# Fitting a minibinder to an aromatic face of a HAD hydrolase

How do you cover a broad, greasy surface that has positive charges around its rim? Nonpolar side chains can shield it from water, but they have to fit, and buried polar groups need partners. That is the problem on this subfamily IIIA HAD-superfamily hydrolase from Thermotogales. Every structure and binding verdict here comes from computation, not experiment.

Target sequence: MIFKPDMIVEKVDDIDFEKLIKQGKTFFIFDFDNTLGYWRSSKILDGFEKILQKIKEAGGEVLIASNGKPRKLCLDGVEVFWRSGKPFAFKLRKVLKEKGVKNDQIVMIGDQIFTDVLVGKFLKAYTIKVEPLSKKEFFGTKFFRFLELITKPLWKR

Starting binder: MSEKERKKKDKALTRFVAGLLIKYLLFEAEANADDEDYDYFGDFDSIEDLAKAMTKGFLKLIDND

Structure prediction before any mutation:
Amino acid sequence: MIFKPDMIVEKVDDIDFEKLIKQGKTFFIFDFDNTLGYWRSSKILDGFEKILQKIKEAGGEVLIASNGKPRKLCLDGVEVFWRSGKPFAFKLRKVLKEKGVKNDQIVMIGDQIFTDVLVGKFLKAYTIKVEPLSKKEFFGTKFFRFLELITKPLWKR
Amino acid sequence: MSEKERKKKDKALTRFVAGLLIKYLLFEAEANADDEDYDYFGDFDSIEDLAKAMTKGFLKLIDND
């Protein structure tokens, strides 16, 4: 099912990254807004820095992919790919090829079915949906939430 | 309902939603075509070429499901 995440969890903290890495899933793409930080914030949640360190110590790599306009995040040592074009993988596929990343290494993590999960499906990645950190979000996201509502039988089965 | 009938219904709903999503995203791309800061989908020569790429992408994804 093209809308169904491979895993659904409440928050990023619930993901066992060491287990995923042992399974060969070594490249982690995160959405930022409502996944790692509040919408339009430059501040990441305190716990994410610990998660990043654990991923790196276990041999994983991290990329943040956001549809938003470039802005400065209070986060060092993590590449951010702005204007990523989710749900389509046209731009991300190019970046991943340049990095030598294979499809079966990729985990795509985000809060939206019709941007984050779907881009992961186009990438043939392992897909993880999290709950949004808050209800405050870009107005265009409301359309995607409507689509999530009417397709819930397809992805939350 | 049989599993075959459910898969047919699911595929029909999936195609319908993909169509809505494509229309919405093309409308947004066209509405922002003159915005230098707006680069939603990358390197396409026209809105028509973008639409073809979106449609082809979804059909491949749906057909391989």

The binder has 65 residues, forming two helices joined by a loop. Each design mutates the parent, meaning the best binder so far. Mutated positions are always the binder's, and the residues they contact are the target's.

## Helix 1, the loop and the binder's tail

The first design combines R6W, D10W, F41Q and D65L. Arg6 sits near the like-charged Arg157, while Asp10 forms a salt bridge with Arg157 and touches Leu154. In the loop, Phe41 rests on Gly85 and Phe88. Terminal Asp65 lies against Met1 and Ile2, hydrogen bonding to the Met1 backbone. As a result of these mutations, much predicted affinity is lost. The model cannot place the binder reliably, so no new contacts can explain why.

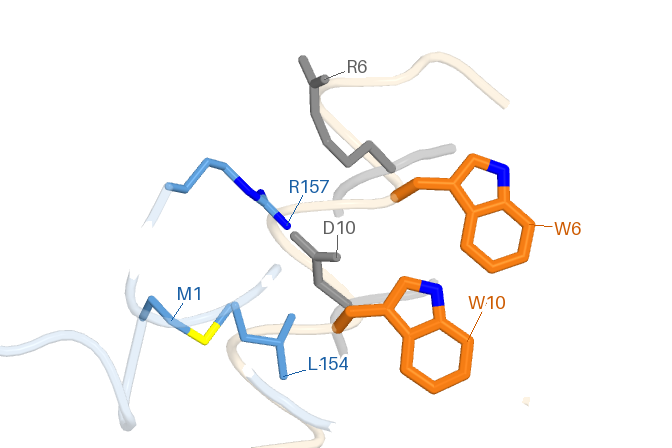
D10W and R6W, overlaid on the parent's pose near target Met1, Leu154 and Arg157, with old side chains gray, new ones orange and target residues blue. In every panel, a dashed line is a polar contact in that particular model; only those that persist from model to model count as bonds in the text.

Next come L13M, Y24R, D43E and L50H. Leu13 touches Leu154, Tyr24 lies against Phe143 and Phe144, Asp43 pairs with Lys94, and Leu50 grazes Phe90. Modelled together, these mutations weaken binding. Met13 keeps its contact and His50 settles against Phe90. Arg24 hydrogen bonds to the Gly140 backbone but leaves Phe144, and Glu43 drops the salt bridge. Either loss could contribute.

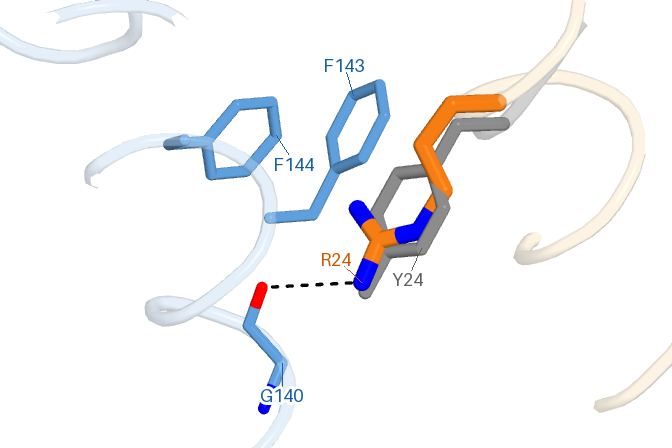
Y24R beside target Gly140, Phe143 and Phe144.

The third design carries F41Y, L50F, I62M and D65E, replacing side chains at Gly85 and Phe88, Phe90, Ile2, and Met1 and Ile2, respectively. Going by the predictions, the set appears to compromise binding. Phe50 and Met62 behave like their predecessors, but Tyr41 and Glu65 make no lasting contact. Even an added hydroxyl or methylene may disturb a fit.

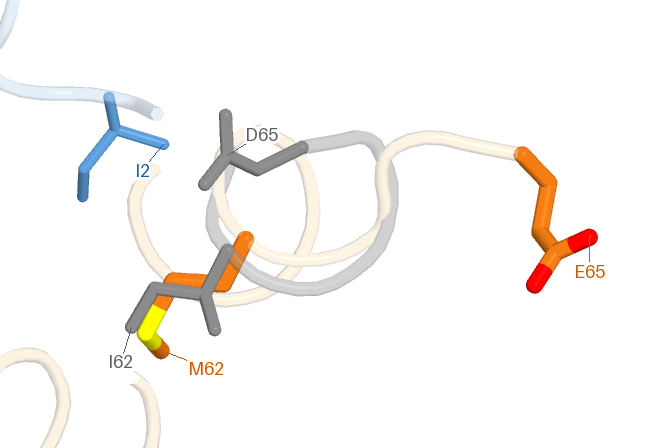
D65E and I62M near target Ile2, with the old binder overlaid on the new pose.

D10F, Y40H, F41Y and I62V alter the Arg157 salt bridge, Tyr40's backbone hydrogen bond to Gly85, Phe41's packing and Ile62's contact with Ile2. Predicted affinity stands far below the parent's. Phe10 reaches Met1 and Leu154 but cannot form a salt bridge, His40 loses the Gly85 bond, and Val62 hardly reaches Ile2. Tyr41 keeps its packing this time, so the other losses are likelier causes.

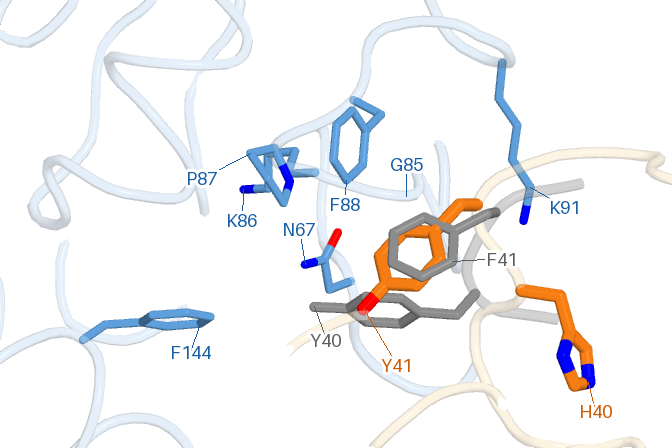
F41Y and Y40H near target Gly85, Phe88 and Lys91.

## The central hydrophobic patch

Now take A31K with F58M. Ala31 has no regular partner, while Phe58 in helix 2 contacts Phe88, Leu118 and Phe122. This variant should, by prediction, bind more tightly than the parent, and it becomes the new parent. Lys31 also stays clear of the target, and Met58 keeps Phe88 and Phe122 but gives up Leu118. Flexible methionine may fit between the rings more easily, although the two mutations are not tested separately.

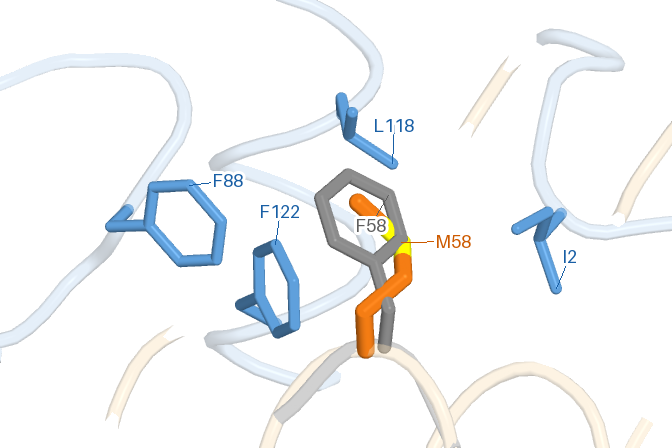
F58M among target Ile2, Phe88, Leu118 and Phe122.

In helix 1, Val17 is surrounded by Phe3, Phe114, Leu147, Ile150 and Thr151, and Leu25 meets Pro87, Phe88 and Phe144. Introduce V17E and L25H and you get a large decline in predicted binding. His25 keeps the same neighbours, but Glu17 retains only Phe3 and Thr151. Putting a carboxylate in such greasy surroundings is the likely cost, and a new salt bridge from binder Asp35 to target Arg83 does not make up for it.

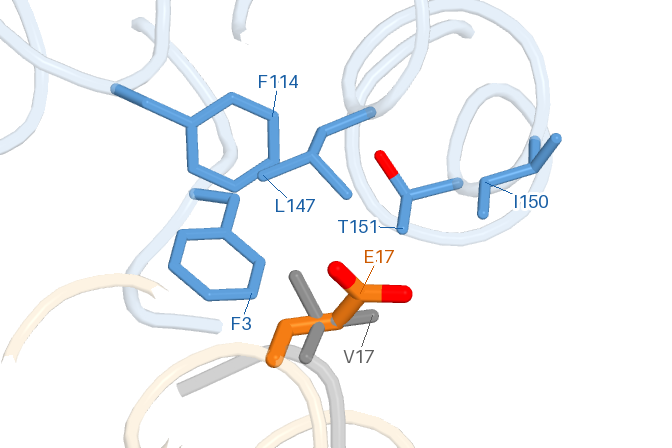
V17E near target Phe3, Phe114, Leu147, Ile150 and Thr151.

The next design has L21V, N32Q, D37K and G57D. Leu21 touches Phe144 and Leu147, Asn32 has no steady partner, Asp37 makes a backbone hydrogen bond to Arg83, and Gly57 skims Phe122. With these mutations, predicted affinity is gained, and all four carry forward. Val21 contacts Phe114 and Phe144, while Gln32 and Lys37 hold no steady contact. Asp57 lies against Phe90 and Phe122 and forms a salt bridge with Arg93. That is an appealing explanation, but binder Tyr24 and Tyr40 also gain hydrogen bonds, so the credit stays with the group.

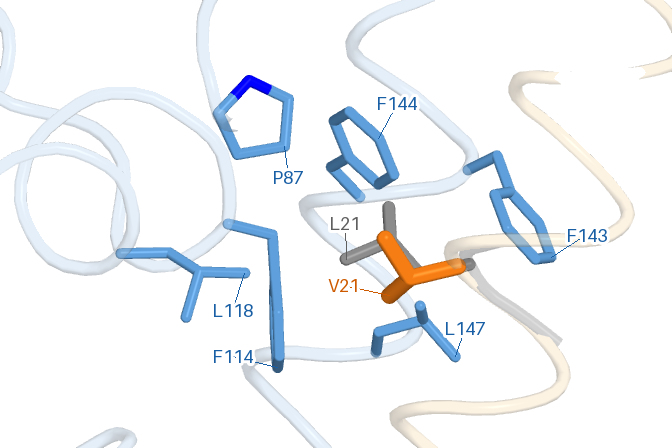
L21V near target Phe114, Phe144 and Leu147.

## Helix 1 and the area around Arg157

R6Q removes the positive charge near Arg157, and its companion L50F enlarges a side chain that only brushes Phe90. In the model, this pair weakens binding sharply. Gln6 has no steady partner and Phe50 packs against Phe90, both of which sound harmless. The binder's loop does lose contacts with target Asn67 and Gly85, but the contacts do not really explain so large a drop.

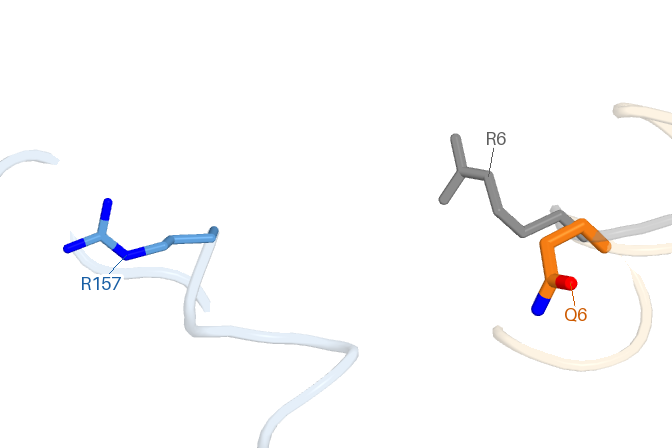
R6Q near target Arg157.

V17N changes only the valine that now touches Phe3, Phe114 and Thr151. The prediction suggests that it badly compromises binding. Asn17 loses Phe114, just as Glu17 does. Since a neutral amide also fares poorly, the problem is probably polarity in general, beyond any cost of charge.

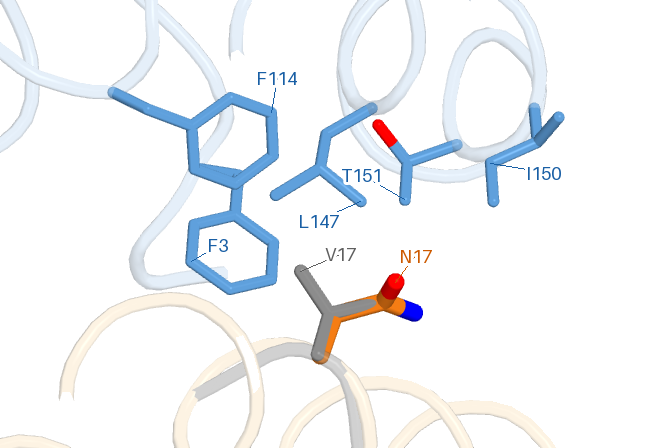
V17N near target Phe3, Phe114 and Thr151.

D10I, also alone, replaces the aspartate that touches Leu154 and pairs with Arg157. Computed affinity after this mutation stands below the parent's. Ile10 has no salt bridge and only grazes Leu154, so the extra hydrophobicity apparently buys nothing to replace the ion pair.

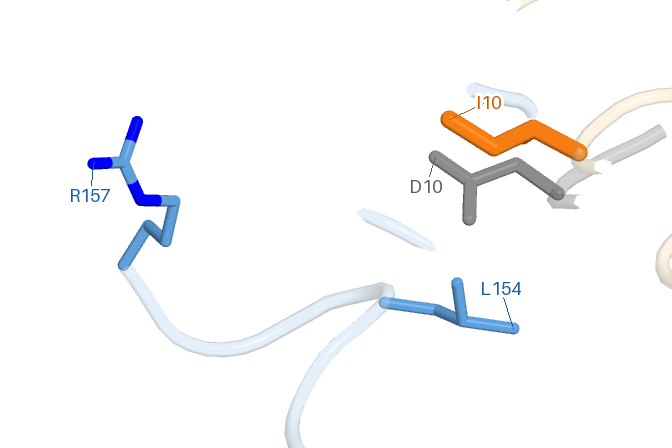
D10I beside target Leu154 and Arg157.

## Helix 2 and the surface around Phe88

F41Y, D57F, L61M and D65L come together. They change the loop's contact with Gly85 and Phe88, the Arg93 salt bridge, Leu61's seat among Ile2, Lys121 and Phe122, and the hydrogen bond to Met1. This variant is expected to bind far less tightly than the parent. No dependable pose emerges. Removing both aspartates may matter, but that is a guess.

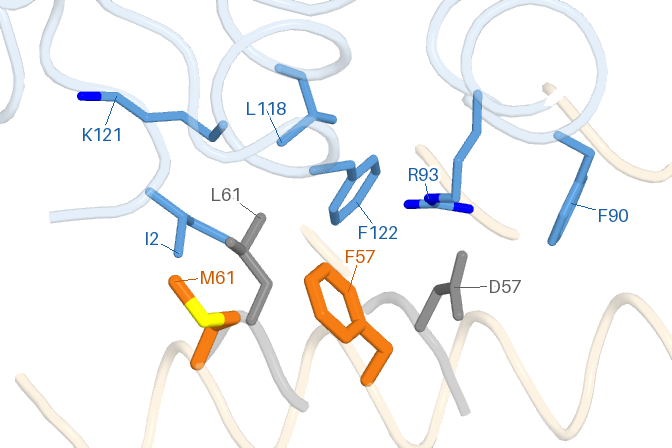
L61M and D57F with target Ile2, Phe90, Arg93, Lys121 and Phe122.

Back in helix 1, Leu25 lies against Pro87, Phe88 and Phe144. Introduce L25S alone and you get an improvement in predicted binding, making this the new parent. Ser25 touches only Phe88, and binder Val21 leaves Phe144, while binder Met54 gains target Phe90. Perhaps the smaller side chain lets helix 2 settle better. That would fit the bulkier His25 offering no evident help, though V17E clouds that comparison.

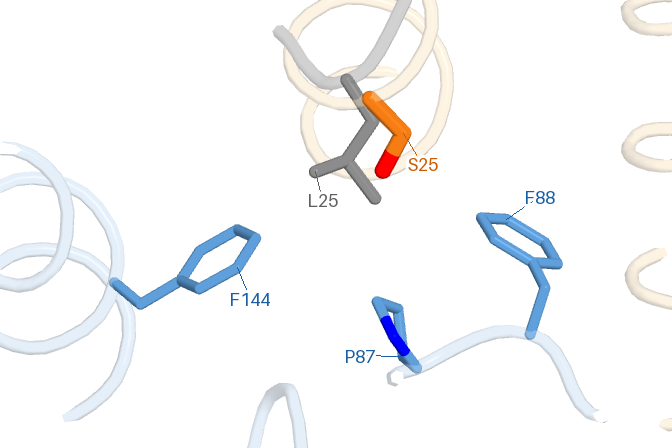
L25S near target Pro87, Phe88 and Phe144.

F41Y returns with M54L, D57P and L61I. Phe41 touches Gly85 and Phe88, Met54 spans Phe88 and Phe90, Asp57 pairs with Arg93, and Leu61 meets Ile2, Lys121 and Phe122. As a result of this set, predicted affinity falls steeply. Ile61 keeps its neighbours, but Tyr41 disengages, Leu54 trades Phe90 for Pro87 and Phe122, and Pro57 retains only Phe122. Proline removes the salt bridge and may also distort the helix.

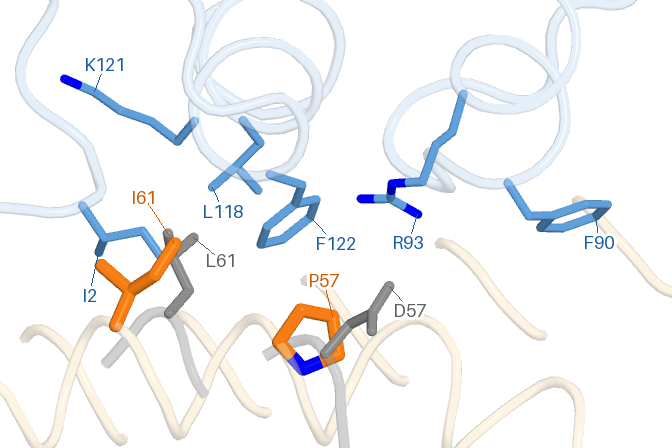
L61I and D57P near target Ile2, Phe90, Arg93 and Phe122.

Then come D10E, D39L, M54Q and M58F. Asp10 pairs with Arg157, Asp39 makes a backbone hydrogen bond to Lys91, and the two methionines cover Phe88, Phe90 and Phe122. As computed, these mutations greatly weaken binding. Leu39 keeps the backbone bond, and Phe58 adds Ile2 and Leu118. Glu10 loses the salt bridge despite keeping its charge, and Gln54 puts an amide against Phe88 and Phe90. Both are plausible costs, though neither is isolated.

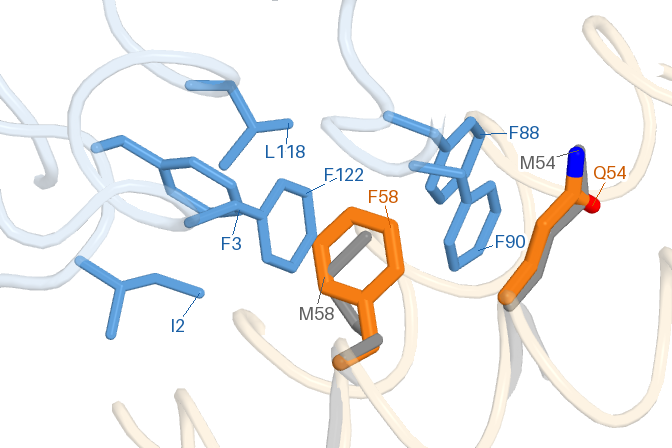
M58F and M54Q near target Phe88, Phe90, Leu118 and Phe122.

A18L, L20F and I22H alter light contacts with Phe3, with Phe143 and Leu147, and with Phe88, respectively, and come with I62V at Ile2. In the prediction, the combination appears to damage binding severely. Leu18 reaches Ile2, Phe3 and Leu118, Phe20 stays marginal, His22 loses contact, and Val62 again hardly meets Ile2. The binder's loop also loses its backbone bonds to target Lys91, so added bulk may be shifting the pose.

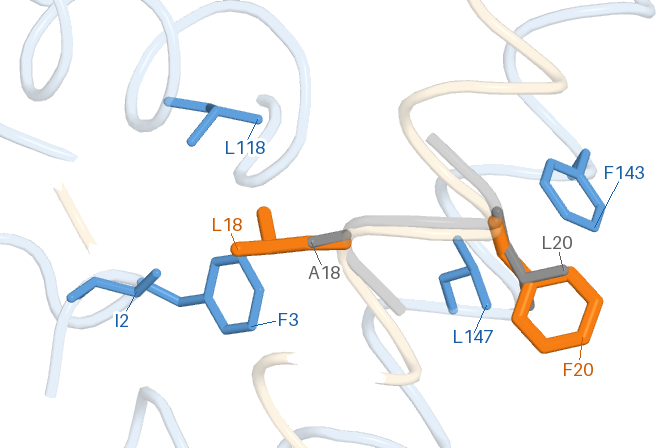
A18L and L20F near target Ile2, Phe3, Leu118, Phe143 and Leu147.

R6N and M54F replace the arginine near Arg157 and the methionine across Phe88 and Phe90. Predicted affinity stands below the parent's. Asn6 has no steady partner. Phe54, like Leu54, swaps Phe90 for Pro87 and Phe122, and the loop's bonds to Lys91 again disappear. Methionine may be what keeps this region aligned.

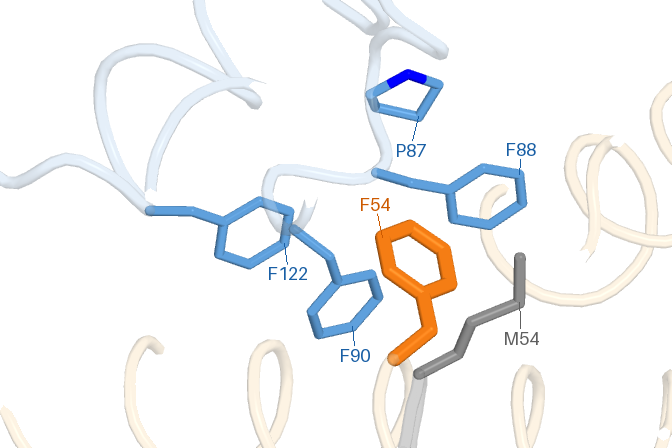
M54F among target Pro87, Phe88, Phe90 and Phe122.

## The whole interface

The best design is the L25S variant, which also carries L21V, A31K, N32Q, D37K, G57D and F58M. It has a confidently modelled interface and is predicted to bind far better than the start.

Final binder: MSEKERKKKDKALTRFVAGLVIKYSLFEAEKQADDEKYDYFGDFDSIEDLAKAMTKDMLKLIDND

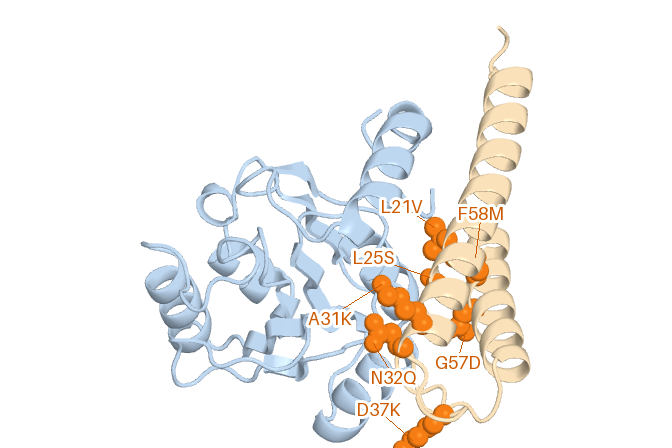
The final complex, with the target pale blue, the binder pale orange and the mutated side chains as orange spheres.

The predictions favor a well-fitted nonpolar centre over sheer bulk. Single mutations give the clearest guidance: keep binder position 17 nonpolar against target Phe3 and Phe114, keep Asp10 for target Arg157, and use a small serine at 25 beside target Phe88.

The remaining preferences rest on grouped mutations. On the binder, they are Val21 and aromatic Tyr24 for the target's Phe114, Phe143 and Phe144; Phe41 and flexible Met54 and Met58 for its Phe88, Phe90 and Phe122; and Leu61 and Ile62 for its Ile2. At the rim, the models favor binder Asp57 facing target Arg93, binder Asp65 at target Met1, and a loop that keeps its backbone bonds to target Lys91.

Avoid polar side chains at 17, proline in helix 2, and greasy replacements for the aspartates at 10, 57 and 65. Don't assume that binder Arg6 needs fixing either, because every design that removes it is predicted to bind less well, although always alongside other mutations.